An arginine on a loop of the bacterial ribonuclease P protein component stands out at this site, among many lysines and a patch of leucine, isoleucine and valine. Facing it is a helical minibinder of 90 residues.

Target: MLPKRYKLTKRDGIKSILEEGEMIKTRYFVAKSIPDESGQSRFSILISAKISKKATIRNRLRRQIFEIIRLNIEEILKRGPRKTVILPRTSALSLTYQEIQKELLKTL

Starting binder: HNFDMKLVMQAMNEALADAREFEAKLSKKGQVPIHDPGDHEILFTFFEYFYRTHLEAKGFSDDDIEEAVERNVDLMMKEFKKMIEEIKAQ

Structure prediction before any mutation:
């Protein structure tokens, strides 16, 4: 499980990240990010009910994404610390775990 | 608050206004081109984020917010599509 110190909260200005952040977009994921003043990268995941009305499906995808971040955190941090909001696209539901890892890391 | 339709619809209209404003900001940066259907999904996710935020501000619990979104996602898509067509017509 990704430690809480790597997770954005509501108070961490998610709206500002979405408005001002650098965008990296692929067929499967969008990431918006700004430098993280804490010196540690932090993440949030916005998964639309449009992708699936079933919360269990959305929560499984969320867990997979956080696990990938946890396992690859040292590589991700090579860009320096950033606050990142991750937006899975509908096409991400068709991916295997290994495909999610490959495609997600392109945006981080 | 799950069945308070006035608050549910008020939050949706507020979120649509936020999404319209947000689209304008991102479009100036070239980040969500309104004429690319593939990018409408990104904007819808922002709309839904705003909707959840407005519901929370009106006192809805996390469970009630989730139920409201799940019950109304089809209506949200309909209203979002109307907003997109209005923006395209400008």
């Amino acid at each position: 499980m990704l430690p809480k110190r790597y997770k954005l909260t509501k108070r961490d200005g998610i709206k500002s990240i979405l408005e001002e952040g650098e965008m990296i977009k692929t067929r499967y994921f969008v990431a918006k990010s700004i430098p993280d003043e804490s010196g540690q990268s932090r993440f949030s995941i916005l998964i639309s009910a449009k992708i699936s009305k079933k919360a269990t499906i959305r929560n499984r995808l969320r867990r997979q994404i956080f696990e990938i971040i946890r396992l690859n955190i040292e590589e991700i941090l090579k860009r320096g610390p950033r606050k990142t909001v991750i937006l899975p696209r509908t096409s991400a539901l068709s991916l295997t775990y290994q495909e999610i890892q490959k495609e997600l890391l392109k945006t981080l | 608050h799950n069945f308070d339709m006035k608050l549910v619809m008020q939050a949706m209209n507020e979120a649509l206004a936020d999404a319209r404003e947000f689209e304008a900001k991102l479009s100036k940066k070239g980040q969500v081109p309104i004429h690319d259907p593939g990018d409408h999904e990104i904007l819808f996710t922002f709309f839904e984020y705003f909707y959840r935020t407005h519901l929370e501000a009106k006192g809805f619990s996390d469970d009630d917010i989730e139920e409201a979104v799940e019950r109304n996602v089809d209506l949200m898509m309909k209203e979002f599509k109307k907003m997109i067509e209005e923006i395209k017509a400008q």

All structures here are modelled, and every statement about binding is a prediction drawn from them, not a measurement. Each trial edits the parent, the best binder so far.

## Trial 1: positions 41, 62, 66

With serine in place of Glu41, tyrosine in place of Asp62 and tryptophan in place of Glu66, the binder is predicted to bind far more weakly than the parent. The edits remove Glu41's salt bridge to that loop arginine, target Arg89, its hydrogen bonds to target Thr90, and Glu66's bridge to target Arg58. The variant cannot be placed reliably, so its contacts are unknown.

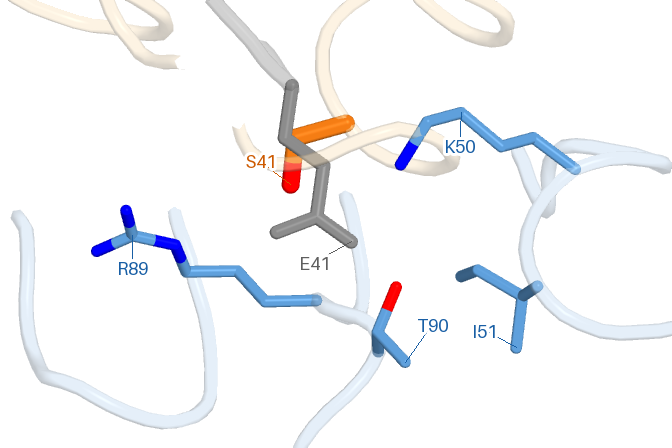
Ser41 overlaid on the parent's pose near target Arg89 and Thr90, with the old side chain gray, the new orange and the target blue. These views use one predicted model apiece and draw its polar contacts as dashes; the text counts only contacts that most of the models share.

## Trial 2: positions 39, 70, 77

Tyrosine in place of Asp39, phenylalanine in place of Glu70 and leucine in place of Met77 are expected to leave the complex about as stable. Salt bridges to target Lys25 and Arg58 give way to packing against its Lys25 and Lys53, perhaps an even trade. Leu77, like the methionine, rests on target Lys50.

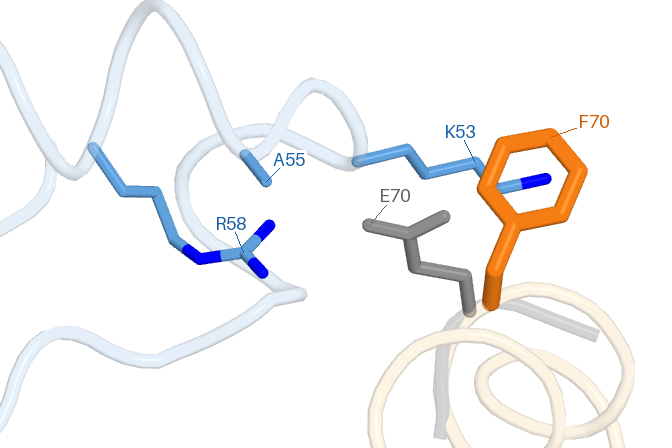
Phenylalanine in place of Glu70, with target Lys53 and Arg58.

## Trial 3: positions 66, 74, 77

With aspartate in place of Glu66, serine in place of Asp74 and tyrosine in place of Met77, predicted affinity hardly moves. Bridges to target Arg58 and Lys53 disappear, while Tyr77 still meets target Lys50. A new bridge from binder Asp62 to target Lys10 may compensate.

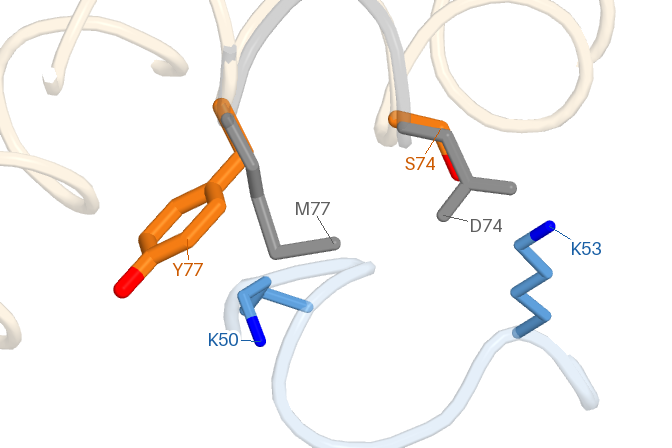
Binder Tyr77 and Ser74, with target Lys50 and Lys53.

## Trial 4: positions 41, 44, 48

Next to the parent, the variant with aspartate in place of Glu41, asparagine in place of Phe44 and tyrosine in place of Glu48 is predicted to bind worse. Asp41 still pairs with target Arg89 but loses Thr90, plausibly because it is one methylene shorter. Asn44 leaves target Lys50 and hydrogen-bonds to target Ser48, which position 48 no longer does.

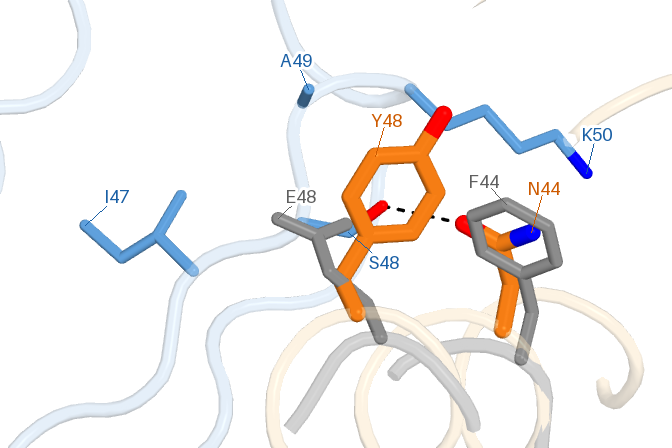
Binder Tyr48 and Asn44, with target Ser48, Ala49 and Lys50.

## Trial 5: positions 22, 49, 70

The variant with tyrosine in place of Phe22, leucine in place of Tyr49 and aspartate in place of Glu70 is modelled as binding less tightly. Tyr22 adds a hydrogen bond to the backbone of target Leu18, and Asp70 keeps the bridge to target Arg58. Leu49 no longer reaches target Ile14, though that need not be the cause.

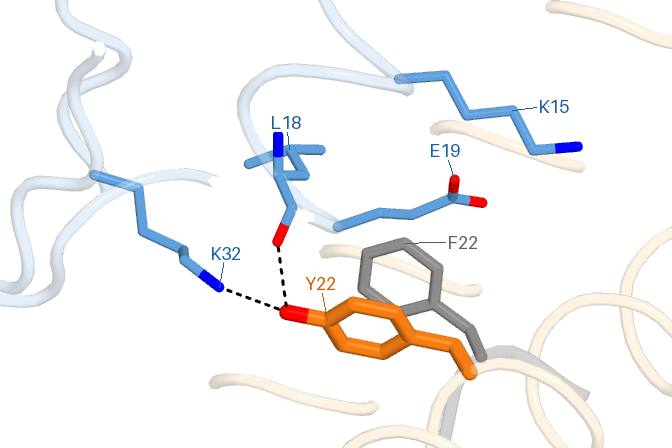
Tyrosine in place of Phe22, with target Leu18 and Glu19.

## Trial 6: positions 22, 32, 66

Isoleucine in place of Phe22, phenylalanine in place of Val32 and proline in place of Glu66 have a roughly neutral influence on predicted binding. Ile22 still covers target Leu18 and Glu19. Phe32 settles against target Met23, possibly offsetting position 66's lost bridge to target Arg58.

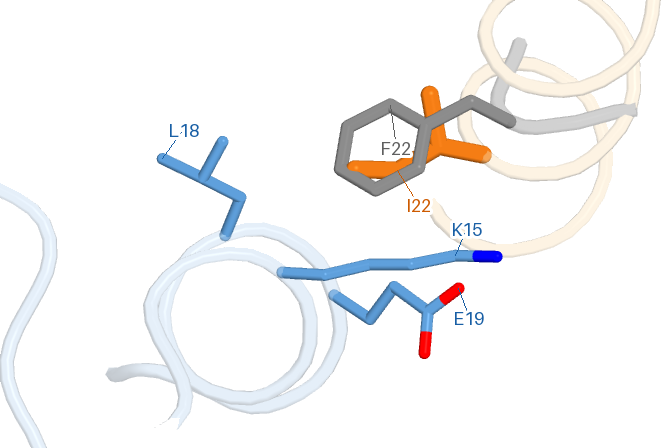
Isoleucine in place of Phe22, with target Lys15, Leu18 and Glu19.

## Trial 7: positions 48, 73, 77

Given aspartate in place of Glu48, phenylalanine in place of Val73 and glutamate in place of Met77, the binder is predicted to bind more strongly. Phe73 adds target Lys50 to the valine's contacts, and Glu77 forms a salt bridge to that lysine where methionine only packed. A lysine offers both a hydrocarbon stem and a charged tip, so a ring and an acid plausibly suit it. Asp48 keeps the hydrogen bond to the backbone of target Ala49 but drops the one to Ser48. All three edits carry forward.

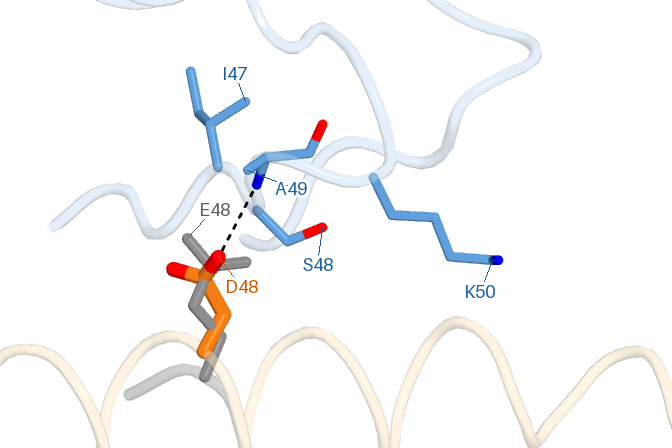
Aspartate in place of Glu48, with target Ser48, Ala49 and Lys50.

## Trial 8: positions 26, 44, 56

Glutamine in place of Leu26, methionine in place of Phe44 and alanine in place of Glu56 are expected to weaken the complex. Gln26 gains hydrogen bonds to target Lys32 and the Glu19 backbone, and Met44 stays on target Lys50. Ala56 forfeits the bridge to target Lys10, the likeliest cost.

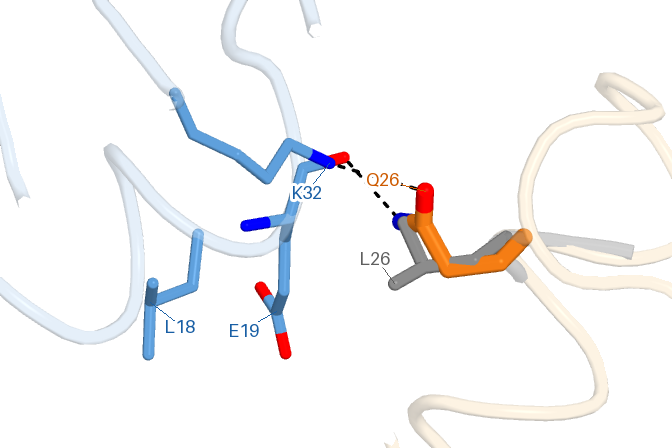
Glutamine in place of Leu26, with target Glu19 and Lys32.

## Trial 9: positions 22, 46, 77

With tryptophan in place of Phe22, leucine in place of Phe46 and threonine in place of Glu77, computed affinity falls. Leu46 keeps the same partners, but Thr77 loses the bridge to target Lys50. Trp22 reaches target Met23 while binder Gln31 loses its hold there, which suggests crowding.

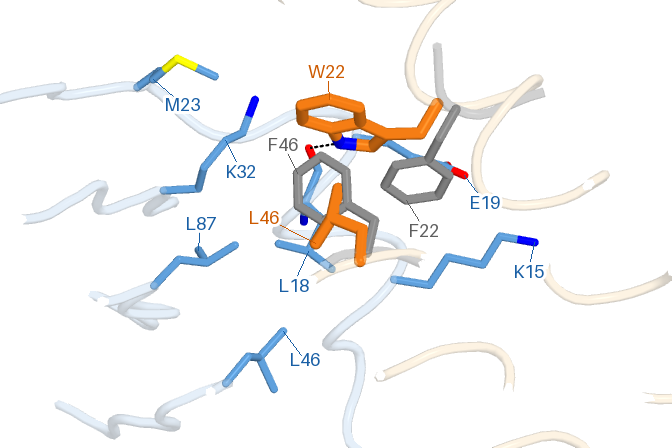
Binder Trp22 and Leu46, with target Leu18, Met23 and Leu87.

## Trial 10: positions 44, 49

Next to the parent, the variant with asparagine in place of Phe44 and glutamine in place of Tyr49 is predicted to bind about equally well. Gln49 keeps target Leu46 but releases Ile14 and Leu18. Either that packing is dispensable, or Asn44's new hydrogen bond to target Ser48 makes up for it.

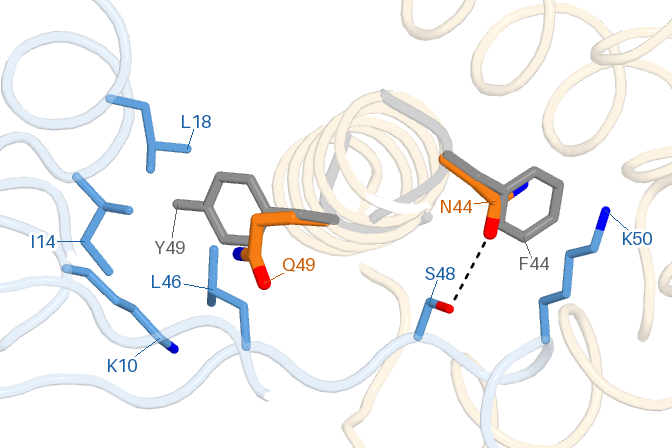
Binder Gln49 and Asn44, with target Ile14, Leu46 and Ser48.

## Trial 11: positions 49, 74, 77

The variant with aspartate in place of Tyr49, glutamate in place of Asp74 and asparagine in place of Glu77 is modelled as binding less tightly. Asp49 puts a charge against nonpolar target Leu46, probably at a cost in lost hydration. Asn77 reduces the bridge with target Lys50 to a hydrogen bond, and Glu74 finds no lasting partner.

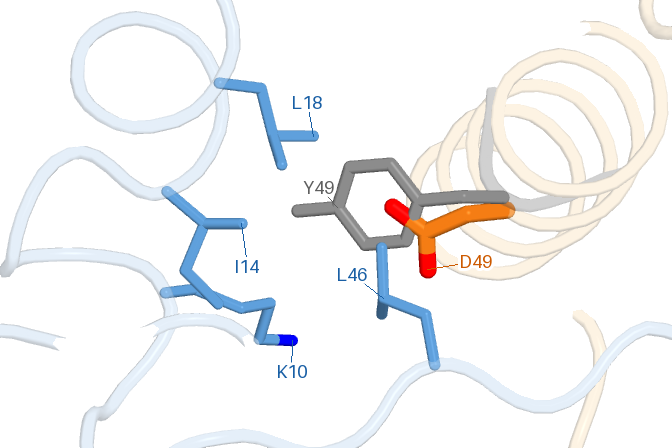
Aspartate in place of Tyr49, with target Ile14, Leu18 and Leu46.

## Trial 12: positions 41, 56, 69

Methionine in place of Glu41, serine in place of Glu56 and glutamine in place of Val69 strongly disfavor predicted binding. Met41 abandons target Arg89 and Thr90 for Lys50 and Ile51, and Ser56 only grazes target Lys10. Gln69's packing on target Ala49 seems a poor return for the lost salt bridges.

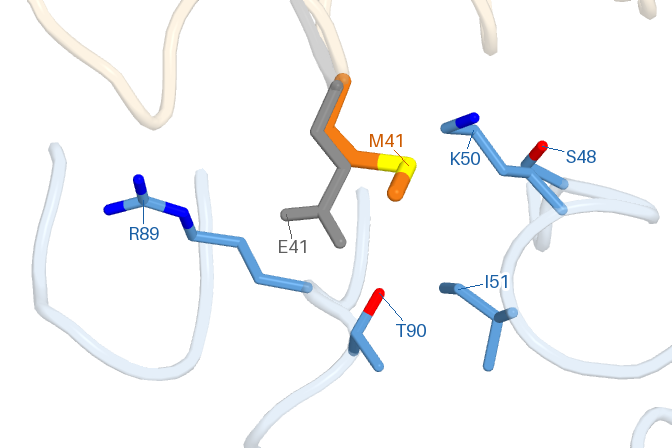
Methionine in place of Glu41, with target Lys50, Ile51 and Arg89.

## Trial 13: positions 45, 73

With tryptophan in place of Thr45 and methionine in place of Phe73, the binder is predicted to bind far more weakly. Threonine fits among target Leu46, Ser48 and Leu87, whereas the bulky indole spreads to target Val30, Ile51, Pro88 and Arg89, perhaps unseating the helix. Met73 loses target Lys53, and binder Glu77 loses its salt bridge.

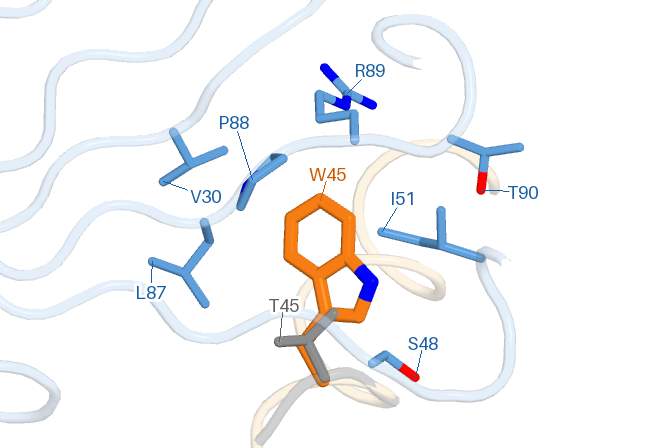
Tryptophan in place of Thr45, with target Val30, Leu87 and Arg89.

## Trial 14: positions 45, 48, 56

Valine in place of Thr45, glutamate in place of Asp48 and phenylalanine in place of Glu56 are expected to weaken the complex. Glu48 recovers its hydrogen bond to target Ser48, but Val45 retains only target Leu87, and Phe56 touches target Lys10 without pairing its charge. Either loss could be responsible.

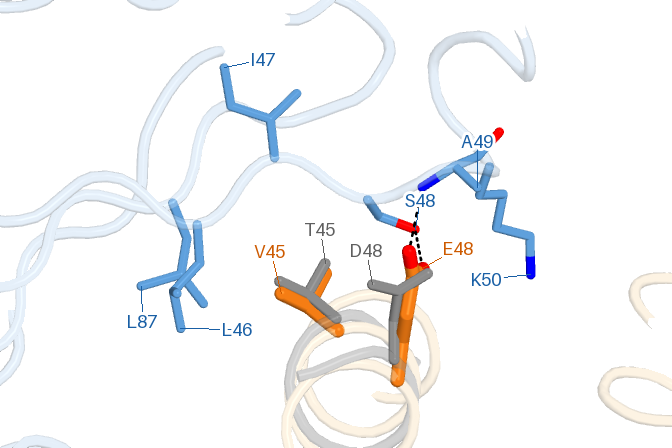
Binder Glu48 and Val45, with target Leu46, Ser48 and Leu87.

## Trial 15: positions 42, 45

With leucine in place of Ile42 and serine in place of Thr45, computed affinity stays about level. Leu42 keeps target Val30 and trades target Lys25 for Leu87. Ser45 merely brushes the target, suggesting that this position accepts a smaller side chain more readily than a larger one.

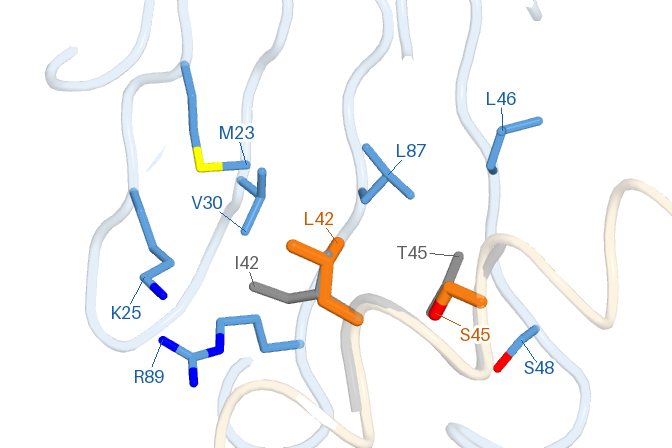
Binder Leu42 and Ser45, with target Val30, Ser48 and Leu87.

## Trial 16: positions 41, 46

Next to the parent, the variant with lysine in place of Glu41 and leucine in place of Phe46 is predicted to bind far worse. Leu46 still meets target Leu18 and Leu87, so suspicion falls on the charge reversal. Lys41 leaves target Arg89 and Thr90 for Lys50, and binder Gly38 loses its backbone hydrogen bond to the arginine.

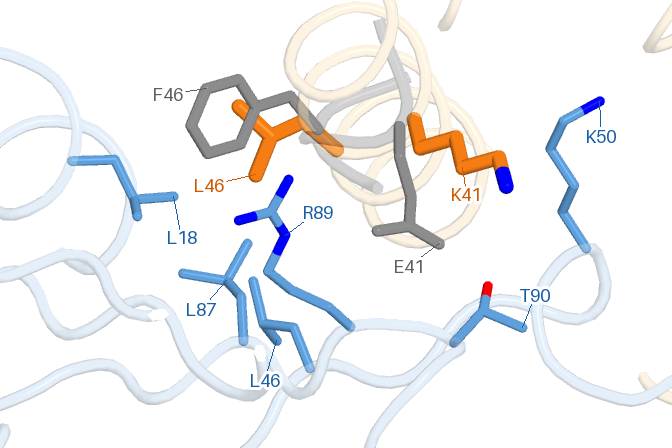
Binder Lys41 and Leu46, with target Leu18, Lys50 and Arg89.

## Trial 17: positions 36, 50, 68

The variant with asparagine in place of Asp36, arginine in place of Phe50 and valine in place of Ala68 is modelled as binding more tightly. Arg50 lies against target Lys15 as the phenylalanine did, and the other two make no consistent target contact, so their contacts do not explain the gain. Elsewhere, binder Lys29 picks up a salt bridge with target Glu20. This becomes the parent.

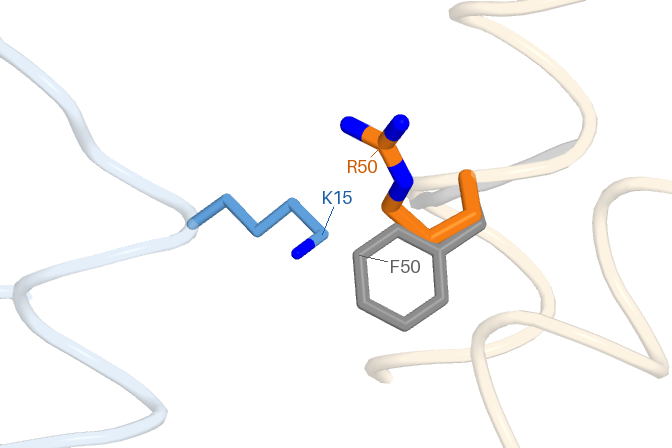
Arginine in place of Phe50, with target Lys15.

## Trial 18: positions 18, 33

Glutamate in place of Asp18 and serine in place of Pro33 favor predicted binding. The longer acid reaches target Lys15 and packs against it. Ser33 has no regular partner but may let its loop adjust, since nearby binder Gln31 regains hydrogen bonds to target Gly21 and Lys25. Both edits are kept.

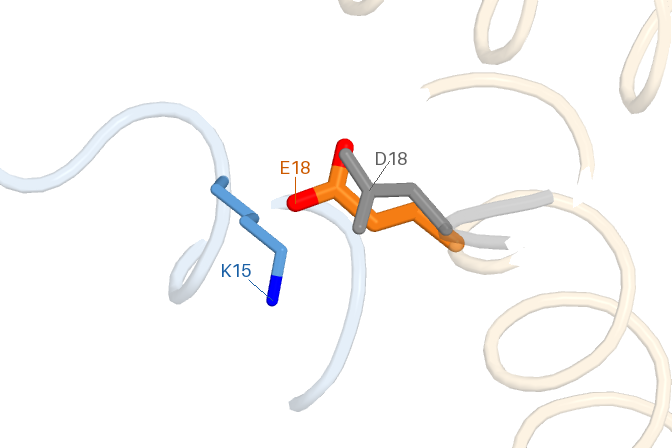
Glutamate in place of Asp18, with target Lys15.

## Trial 19: positions 46, 49

Given histidine in place of Phe46 and arginine in place of Tyr49, the binder is predicted to bind more weakly. His46 scarcely reaches target Lys15 and Leu18, and Arg49 loses both, including the tyrosine's hydrogen bond to the Lys15 backbone. These more polar side chains probably cover the nonpolar patch less well.

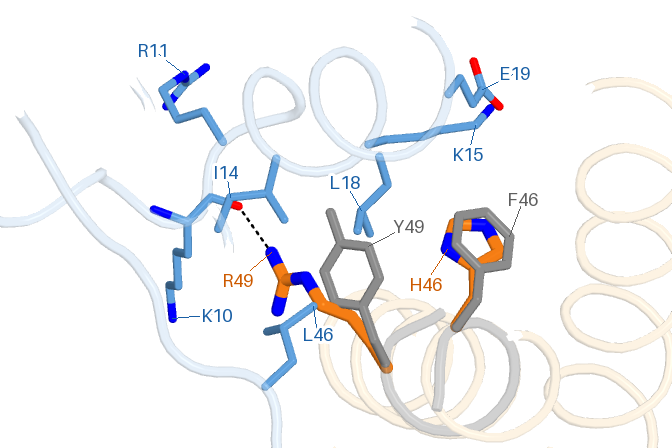
Binder Arg49 and His46, with target Ile14, Lys15 and Leu18.

## What the predictions favor

The best design comes from trial 18 and includes the edits of trials 7 and 17. It is predicted to bind far better than the start, and its interface is modelled with confidence.

Final binder: HNFDMKLVMQAMNEALAEAREFEAKLSKKGQVSIHNPGDHEILFTFFDYRYRTHLEAKGFSDDDIEEVVERNFDLMEKEFKKMIEEIKAQ

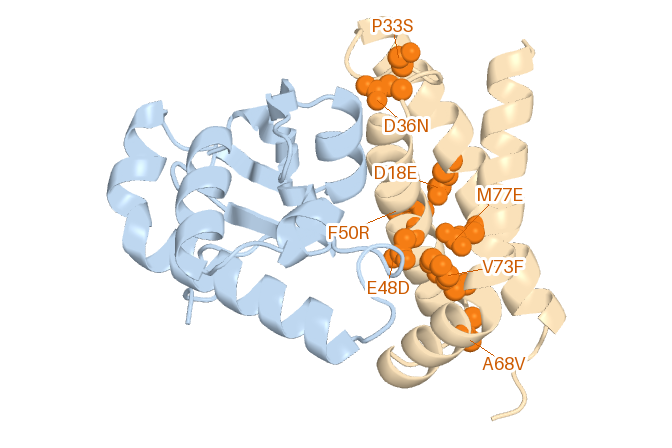
The final complex, with the target pale blue, the binder pale orange and side chains that differ from the start as orange spheres.

Because every trial combines edits, the role of any one position is an inference. The predictions most clearly favor glutamate at binder position 41, long enough to engage both Arg89 and Thr90 of the target. They also favor Glu56 and Glu77 opposite target Lys10 and Lys50, with binder Phe73 alongside the latter. The bridges to target Arg58 and Lys53 look more expendable.

Over the target's nonpolar patch, the predictions favor a binder with isoleucine or leucine at 42, a small threonine or serine at 45, phenylalanine at 46 and tyrosine at 49, although glutamine there is tolerated alongside Asn44. They argue against removing the acids at 41, 56 or 77, adding bulk at 45, or placing either charge at 49.